# Substitutions in a minibinder for a sea cucumber polymerase

Our target is the RNA-directed DNA polymerase from mobile element jockey-like, from Stichopus japonicus.

Target sequence: MMKNRSLSFWKQSPTTKVQYRRFIHWGHSCPSYHSVKLLGVYLDETLNLKHHISMKARASALAMFNLKKIRKYLDKSTCLKIANAKIFSHMDYCNGLFINLPASTLHPLQRIQNYTAKIILGRSKYDSASAALKELHILPVNVRAEYKILLLVYKCIHNSAPAYLSELLEIKTPGRSTRSSKGILLKVPFTRRKCFAGRSFSVTGPRLWNALPVDTRNSKTIRTFKAALKTHLFKKSFL

Starting binder: SEDVREIARLLRRRIQAIRRAYPGASPEQRAELRLILTQTLVSIFIIKDDVDDPDDQRALDEALEEYVATRRAIR

Every structure and binding effect described here is a computer prediction rather than a measurement.

1. We begin with Leu10Ile and Leu35Tyr in the binder. Leu10, in helix 1, rests against target Asn48, and Leu35, in helix 2, against target Ala197. The pair is predicted to be tolerated, with no gain, so the starting design remains our template, meaning the best design so far. The binder shifts, Ile10 only grazes Asn48, and Tyr35 meets target Phe196 instead of Ala197. Binder Glu32 also reaches Phe196, while binder Leu41 loses target Leu165, so gains and losses may cancel.

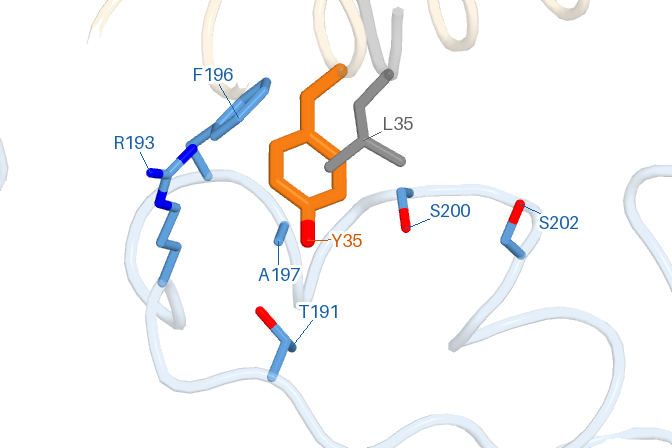
Leu35Tyr, with the old side chain in gray, the new one in orange, and target residues including Phe196 and Ala197 in blue. These views use one predicted model apiece and draw its polar contacts as dashes; the text follows the consensus of the predictions, so the two can differ.

2. Next comes Gln39Asn, in helix 2. The glutamine lies against target Phe196 and hydrogen bonds to the backbone of target Phe201. This variant ranks about level with the template, which stays. The shorter amide keeps the hydrogen bond but gives up Phe196, and in the shifted pose binder Leu35 leaves target Ala197. Perhaps the hydrogen bond matters more here than the packing.

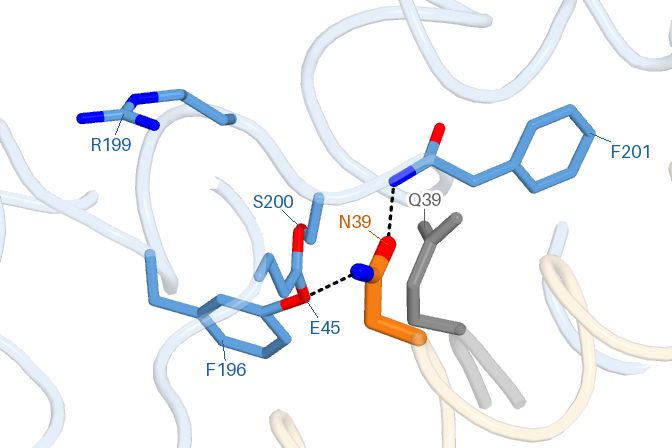
Gln39Asn, shown with target Phe196, Ser200 and Phe201.

3. Ala17Glu puts a charge on a helix 1 position that has no lasting contact with the target. The substitution is predicted to be tolerated, but brings no advantage and is not kept. Glu17 just brushes target Val41, and as the binder moves, its Leu41 and Leu64 lose target Leu165 and Tyr164, respectively. Position 17 probably lies too near the edge of the interface to contribute much.

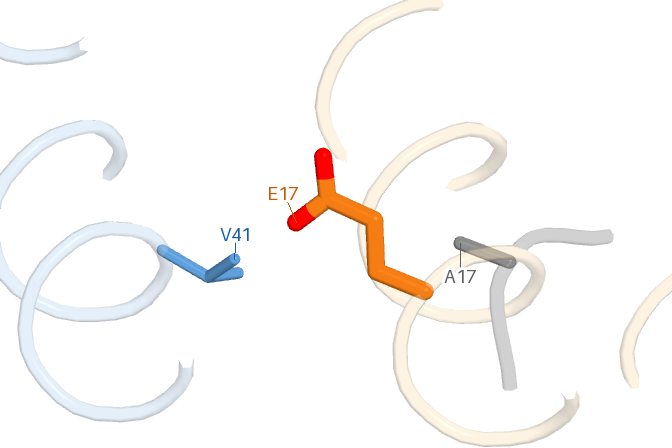
Ala17Glu beside target Val41.

4. This round combines Glu32Lys and Ile47Asp, both in helix 2. Glu32 only skims target Ser35, whereas Ile47 nestles against target Cys94 and Leu97. The result ranks far worse and is dropped. No reliable bound arrangement emerges, so we have no new contacts to inspect. A carboxylate facing nonpolar side chains would shed water without compensation, which makes Ile47Asp a plausible cause, but we cannot separate it from the charge reversal at position 32.

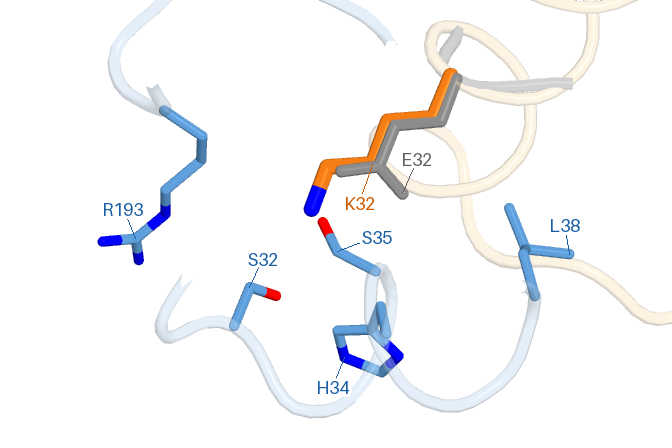
Glu32Lys, laid onto the template's pose, with target Ser35, Leu38 and Arg193.

5. Now take Thr38Asp, in the middle of helix 2, where the threonine leans on target Leu168. This substitution is predicted to be advantageous, and the variant becomes the template. Asp38 still touches Leu168 and adds a hydrogen bond to target Ser202, whose hydroxyl is a natural partner for a carboxylate. The binder also resettles: its Asp3 meets target Met55, its Glu32 meets target Ala197, and its Glu28 forms a salt bridge with target Arg192. In exchange, binder Phe45 and Leu64 leave target Tyr164, and binder Arg71 loses its salt bridge to target Glu167. The gain may come from the new seating as much as from the hydrogen bond.

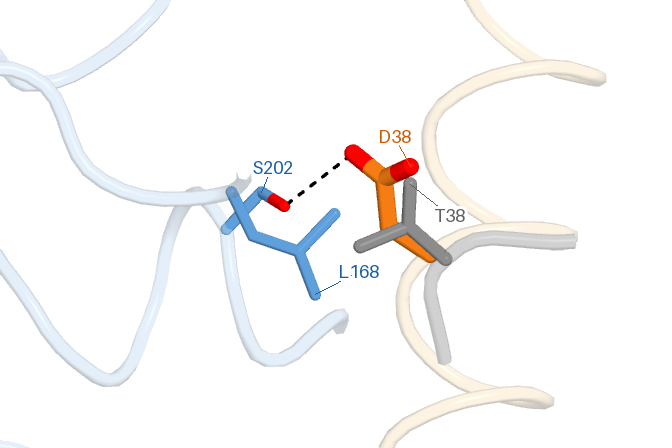
Thr38Asp with target Leu168 and Ser202.

6. Asp3Tyr and Leu41Phe each introduce an aromatic ring. Asp3, in helix 1, hydrogen bonds to target His52 and touches target Met55; Leu41, in helix 2, sits among target Tyr164, Leu165 and Leu168. Together they rank worse, and the template stands. Tyr3 lies against target His51, His52 and Met55, with its hydrogen bond going to the backbone of target Asn48, while Phe41 loses Leu168. The pose changes, taking binder Leu35 and Ile36 off target Ala197 and parting binder Glu28 from target Arg192. Added bulk may unseat helix 2, though either ring could be responsible.

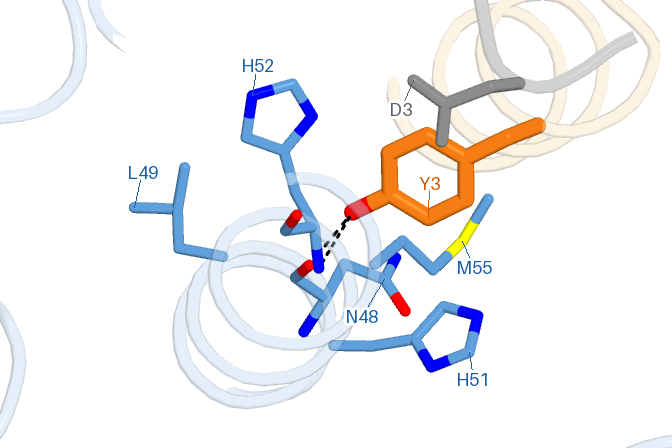
Asp3Tyr among target Asn48, His51, His52 and Met55.

7. Asp3Glu lengthens that same side chain, the one touching target His52 and Met55, while keeping its charge. The ranking hardly moves, so Asp3 stays. Glu3 loses the His52 hydrogen bond and scarcely reaches Met55, and the salt bridge from binder Arg14 to target Glu45 disappears. These polar contacts seem dispensable, perhaps because water readily replaces them.

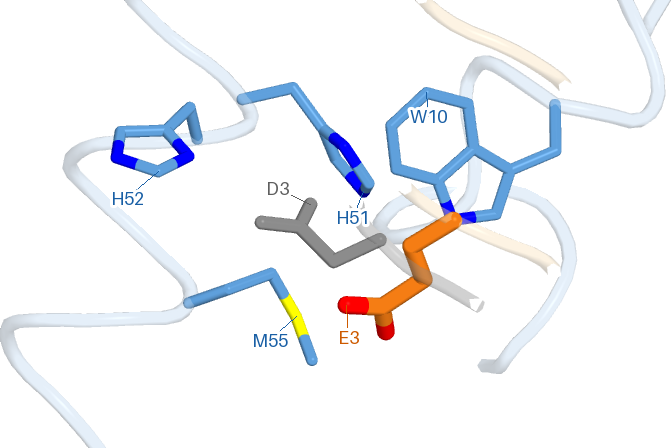
Asp3Glu with target His51, His52 and Met55.

8. We return to Gln39Asn, now in a template carrying Asp38. Here the glutamine touches target Ser200 and hydrogen bonds to the backbone of target Phe201. The variant ranks better, and Asn39 is carried forward. It keeps the same partners, while the pose shifts and binder Asp38 loses target Ser202, so the contacts do not explain the gain. A shorter side chain may simply fit this seating more comfortably. Compare round 2: the effect of a substitution can depend on the design that receives it.

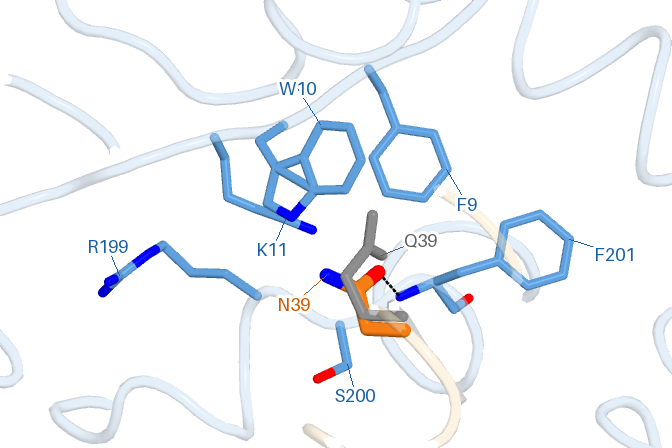
Gln39Asn, shown with target Trp10, Ser200 and Phe201.

9. Asn39Ala removes the amide from the residue that touches target Ser200 and bonds to the backbone of target Phe201. This is predicted to be damaging, and the template keeps its asparagine. Alanine still reaches Ser200, but its methyl group cannot hydrogen bond. With no other contact changing, the missing bond to Phe201 is the likely cost.

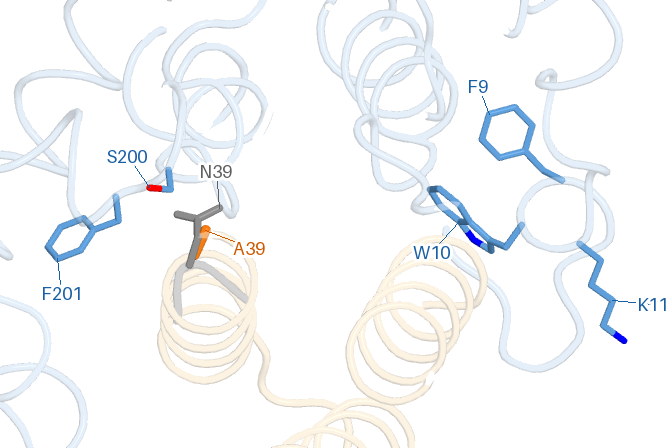
Asn39Ala near target Ser200 and Phe201.

10. Asn39Asp places an acid of similar shape where the amide meets target Ser200 and Phe201. It ranks about the same, so again Asn39 stays. Asp39 preserves the packing and the backbone hydrogen bond, and a shift brings binder Phe45 against target Leu152. Glutamine, asparagine and aspartate all offer a side-chain oxygen that alanine lacks, which suggests that this position needs a hydrogen bond acceptor, charged or not.

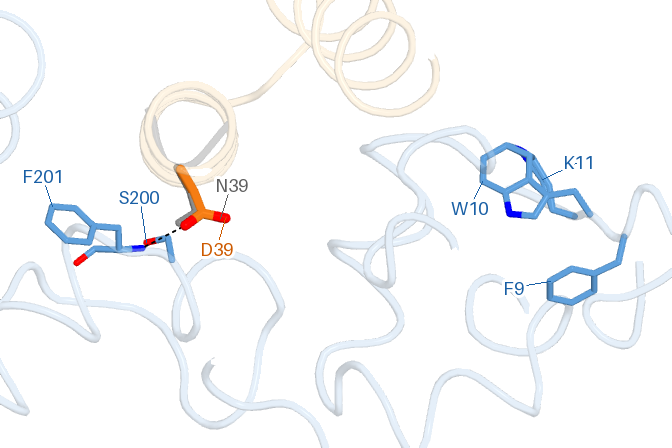
Asn39Asp with target Lys11, Ser200 and Phe201.

11. Consider Leu35Trp, in helix 2. In the current template, the leucine fits against target Ala197 and Val203, and its backbone hydrogen bonds to target Ser200. The tryptophan variant ranks worse and is set aside. Trp35 touches Ala197 and Ser200 but loses Val203 and the hydrogen bond. Binder Glu32 and Ile36 also come off Ala197, and binder Arg14 off target Phe196. The indole is probably too large for this spot. Tyrosine is tolerated in round 1, but in a different pose and alongside another substitution.

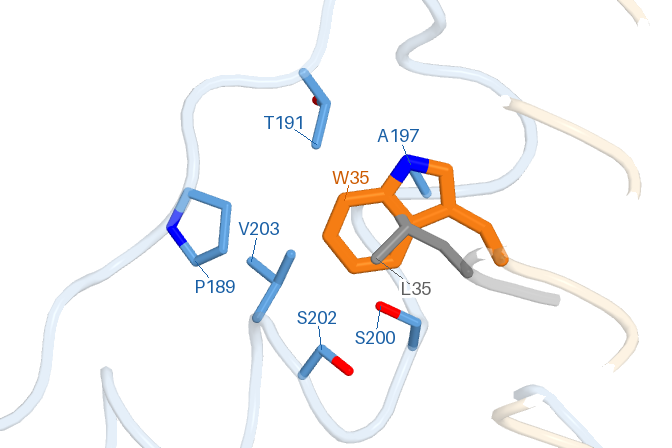
Leu35Trp among target Pro189, Ala197, Ser200 and Val203.

12. This round pairs Phe45Tyr with Val51Ser. Phe45, in helix 2, lies on target Pro162 and Leu165, and Val51, in the following loop, touches target Tyr93. The combination is predicted to be advantageous, and both substitutions enter the template. Tyr45 keeps the ring's partners, Ser51 nearly lets go of Tyr93, and binder Asp38 regains its hydrogen bond to target Ser202. That bond may help, as may the added hydroxyls if they face water, but neither substitution can take the credit alone.

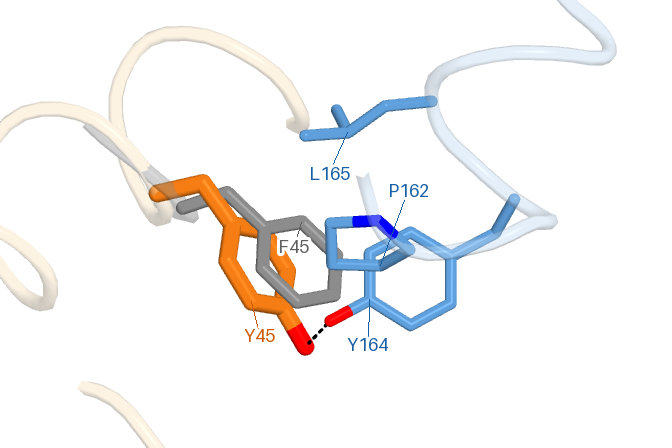
Phe45Tyr with target Pro162, Tyr164 and Leu165.

13. Next are Leu10Asp and Glu32Gly. Leu10, in helix 1, now contacts target Leu47; Glu32, in helix 2, forms a salt bridge with target Arg192 and touches target Ala197. The pair ranks worse, and neither is kept. Asp10 stays on Leu47 and adds a hydrogen bond to target Asn48, while Gly32 loses the salt bridge and most of its contact with Ala197. Binder Leu33 finds target Leu39, but binder Arg14 leaves target Phe196. The lost charge pairing, glycine's tendency to loosen a helix, and an acid beside a leucine could each contribute.

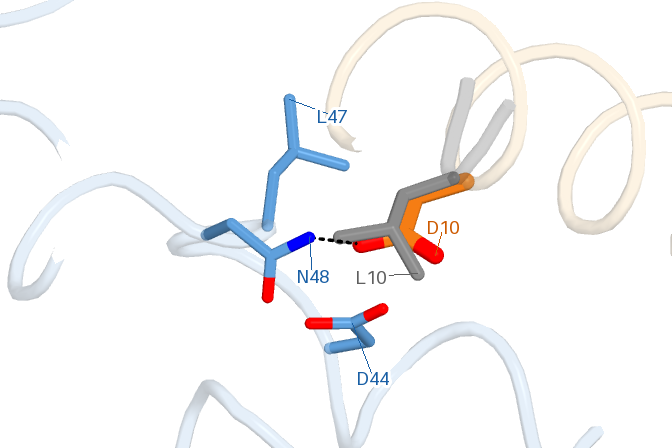
Leu10Asp beside target Asp44, Leu47 and Asn48.

14. With Leu35Glu, we replace a leucine that now sits against target Pro189, Ala197 and Val203, its backbone bonded to target Ser200. The prediction is that this is damaging, so Leu35 remains. Of those contacts, Glu35 retains only a glancing one with Ala197. The binder moves: its Leu10 and Leu11 leave target Leu47, and its Arg14 trades the backbone of target Asp44 for a salt bridge with target Glu45. Some packing appears elsewhere on helix 2, but apparently not enough to offset a charge at a nonpolar patch.

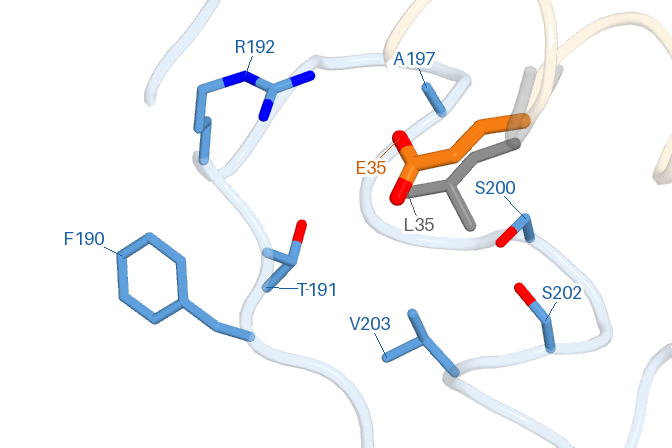
Leu35Glu with target Ala197, Ser200 and Val203.

15. Arg71Gln takes us to helix 3, where the arginine makes only a faint contact with target Leu168. The substitution is predicted to be tolerated, without benefit, and the template is unchanged. Gln71 has no persistent partner on the target, and a shift brings binder Tyr45 onto target Leu152. In this pose, position 71 appears to matter little.

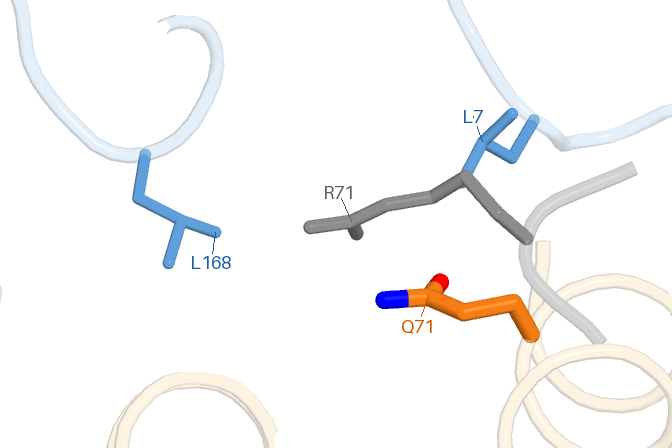
Arg71Gln with target Leu7 and Leu168.

The best design overall is the template from round 12, carrying Thr38Asp, Gln39Asn, Phe45Tyr and Val51Ser. It ranks far better than the starting binder, and its interface is predicted with confidence.

Final binder: SEDVREIARLLRRRIQAIRRAYPGASPEQRAELRLILDNTLVSIYIIKDDSDDPDDQRALDEALEEYVATRRAIR

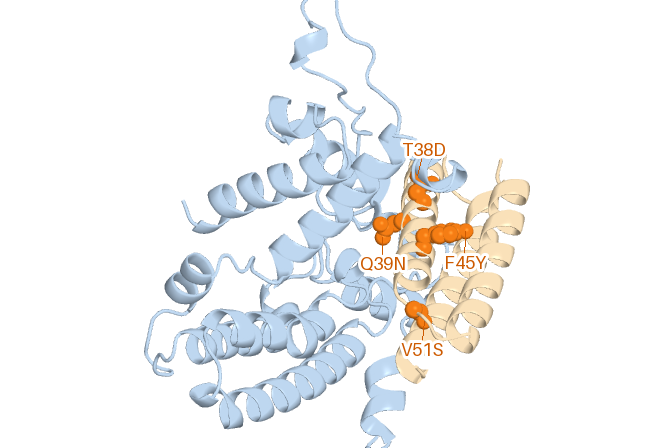
The whole final complex, with the target in pale blue, the binder in pale orange, and side chains that differ from the start as orange spheres.

So what does this target want? The predictions favor an interface carried mainly by nonpolar side chains on binder helix 2. Leucine at position 35 suits target Pro189, Ala197 and Val203, and leucine at 41 covers target Tyr164, Leu165 and Leu168. Binder Ile36 and Val42 meet target Phe196 and Phe201, respectively, an aromatic ring at 45 lies on target Pro162 and Leu165, and binder Ile46 and Ile47 cover target Cys94 and Leu97. Helix 1 adds Leu10, Leu11 and Arg14 around target Leu47.

Within that surface, the predictions favor short hydrogen bond acceptors: aspartate at 38 for target Ser202, and asparagine or aspartate at 39 for the backbone of target Phe201. Acids toward the ends of helix 2 meet positive charges, with binder Glu28 and Glu32 at target Arg192 and binder Asp50 at target Lys148.

They disfavor tryptophan or glutamate at 35 and the loss of the acceptor at 39. Less certainly, because these substitutions come in pairs, they also argue against acids at 10 and 47, aromatic rings at 3 and 41, and giving up the glutamate at 32.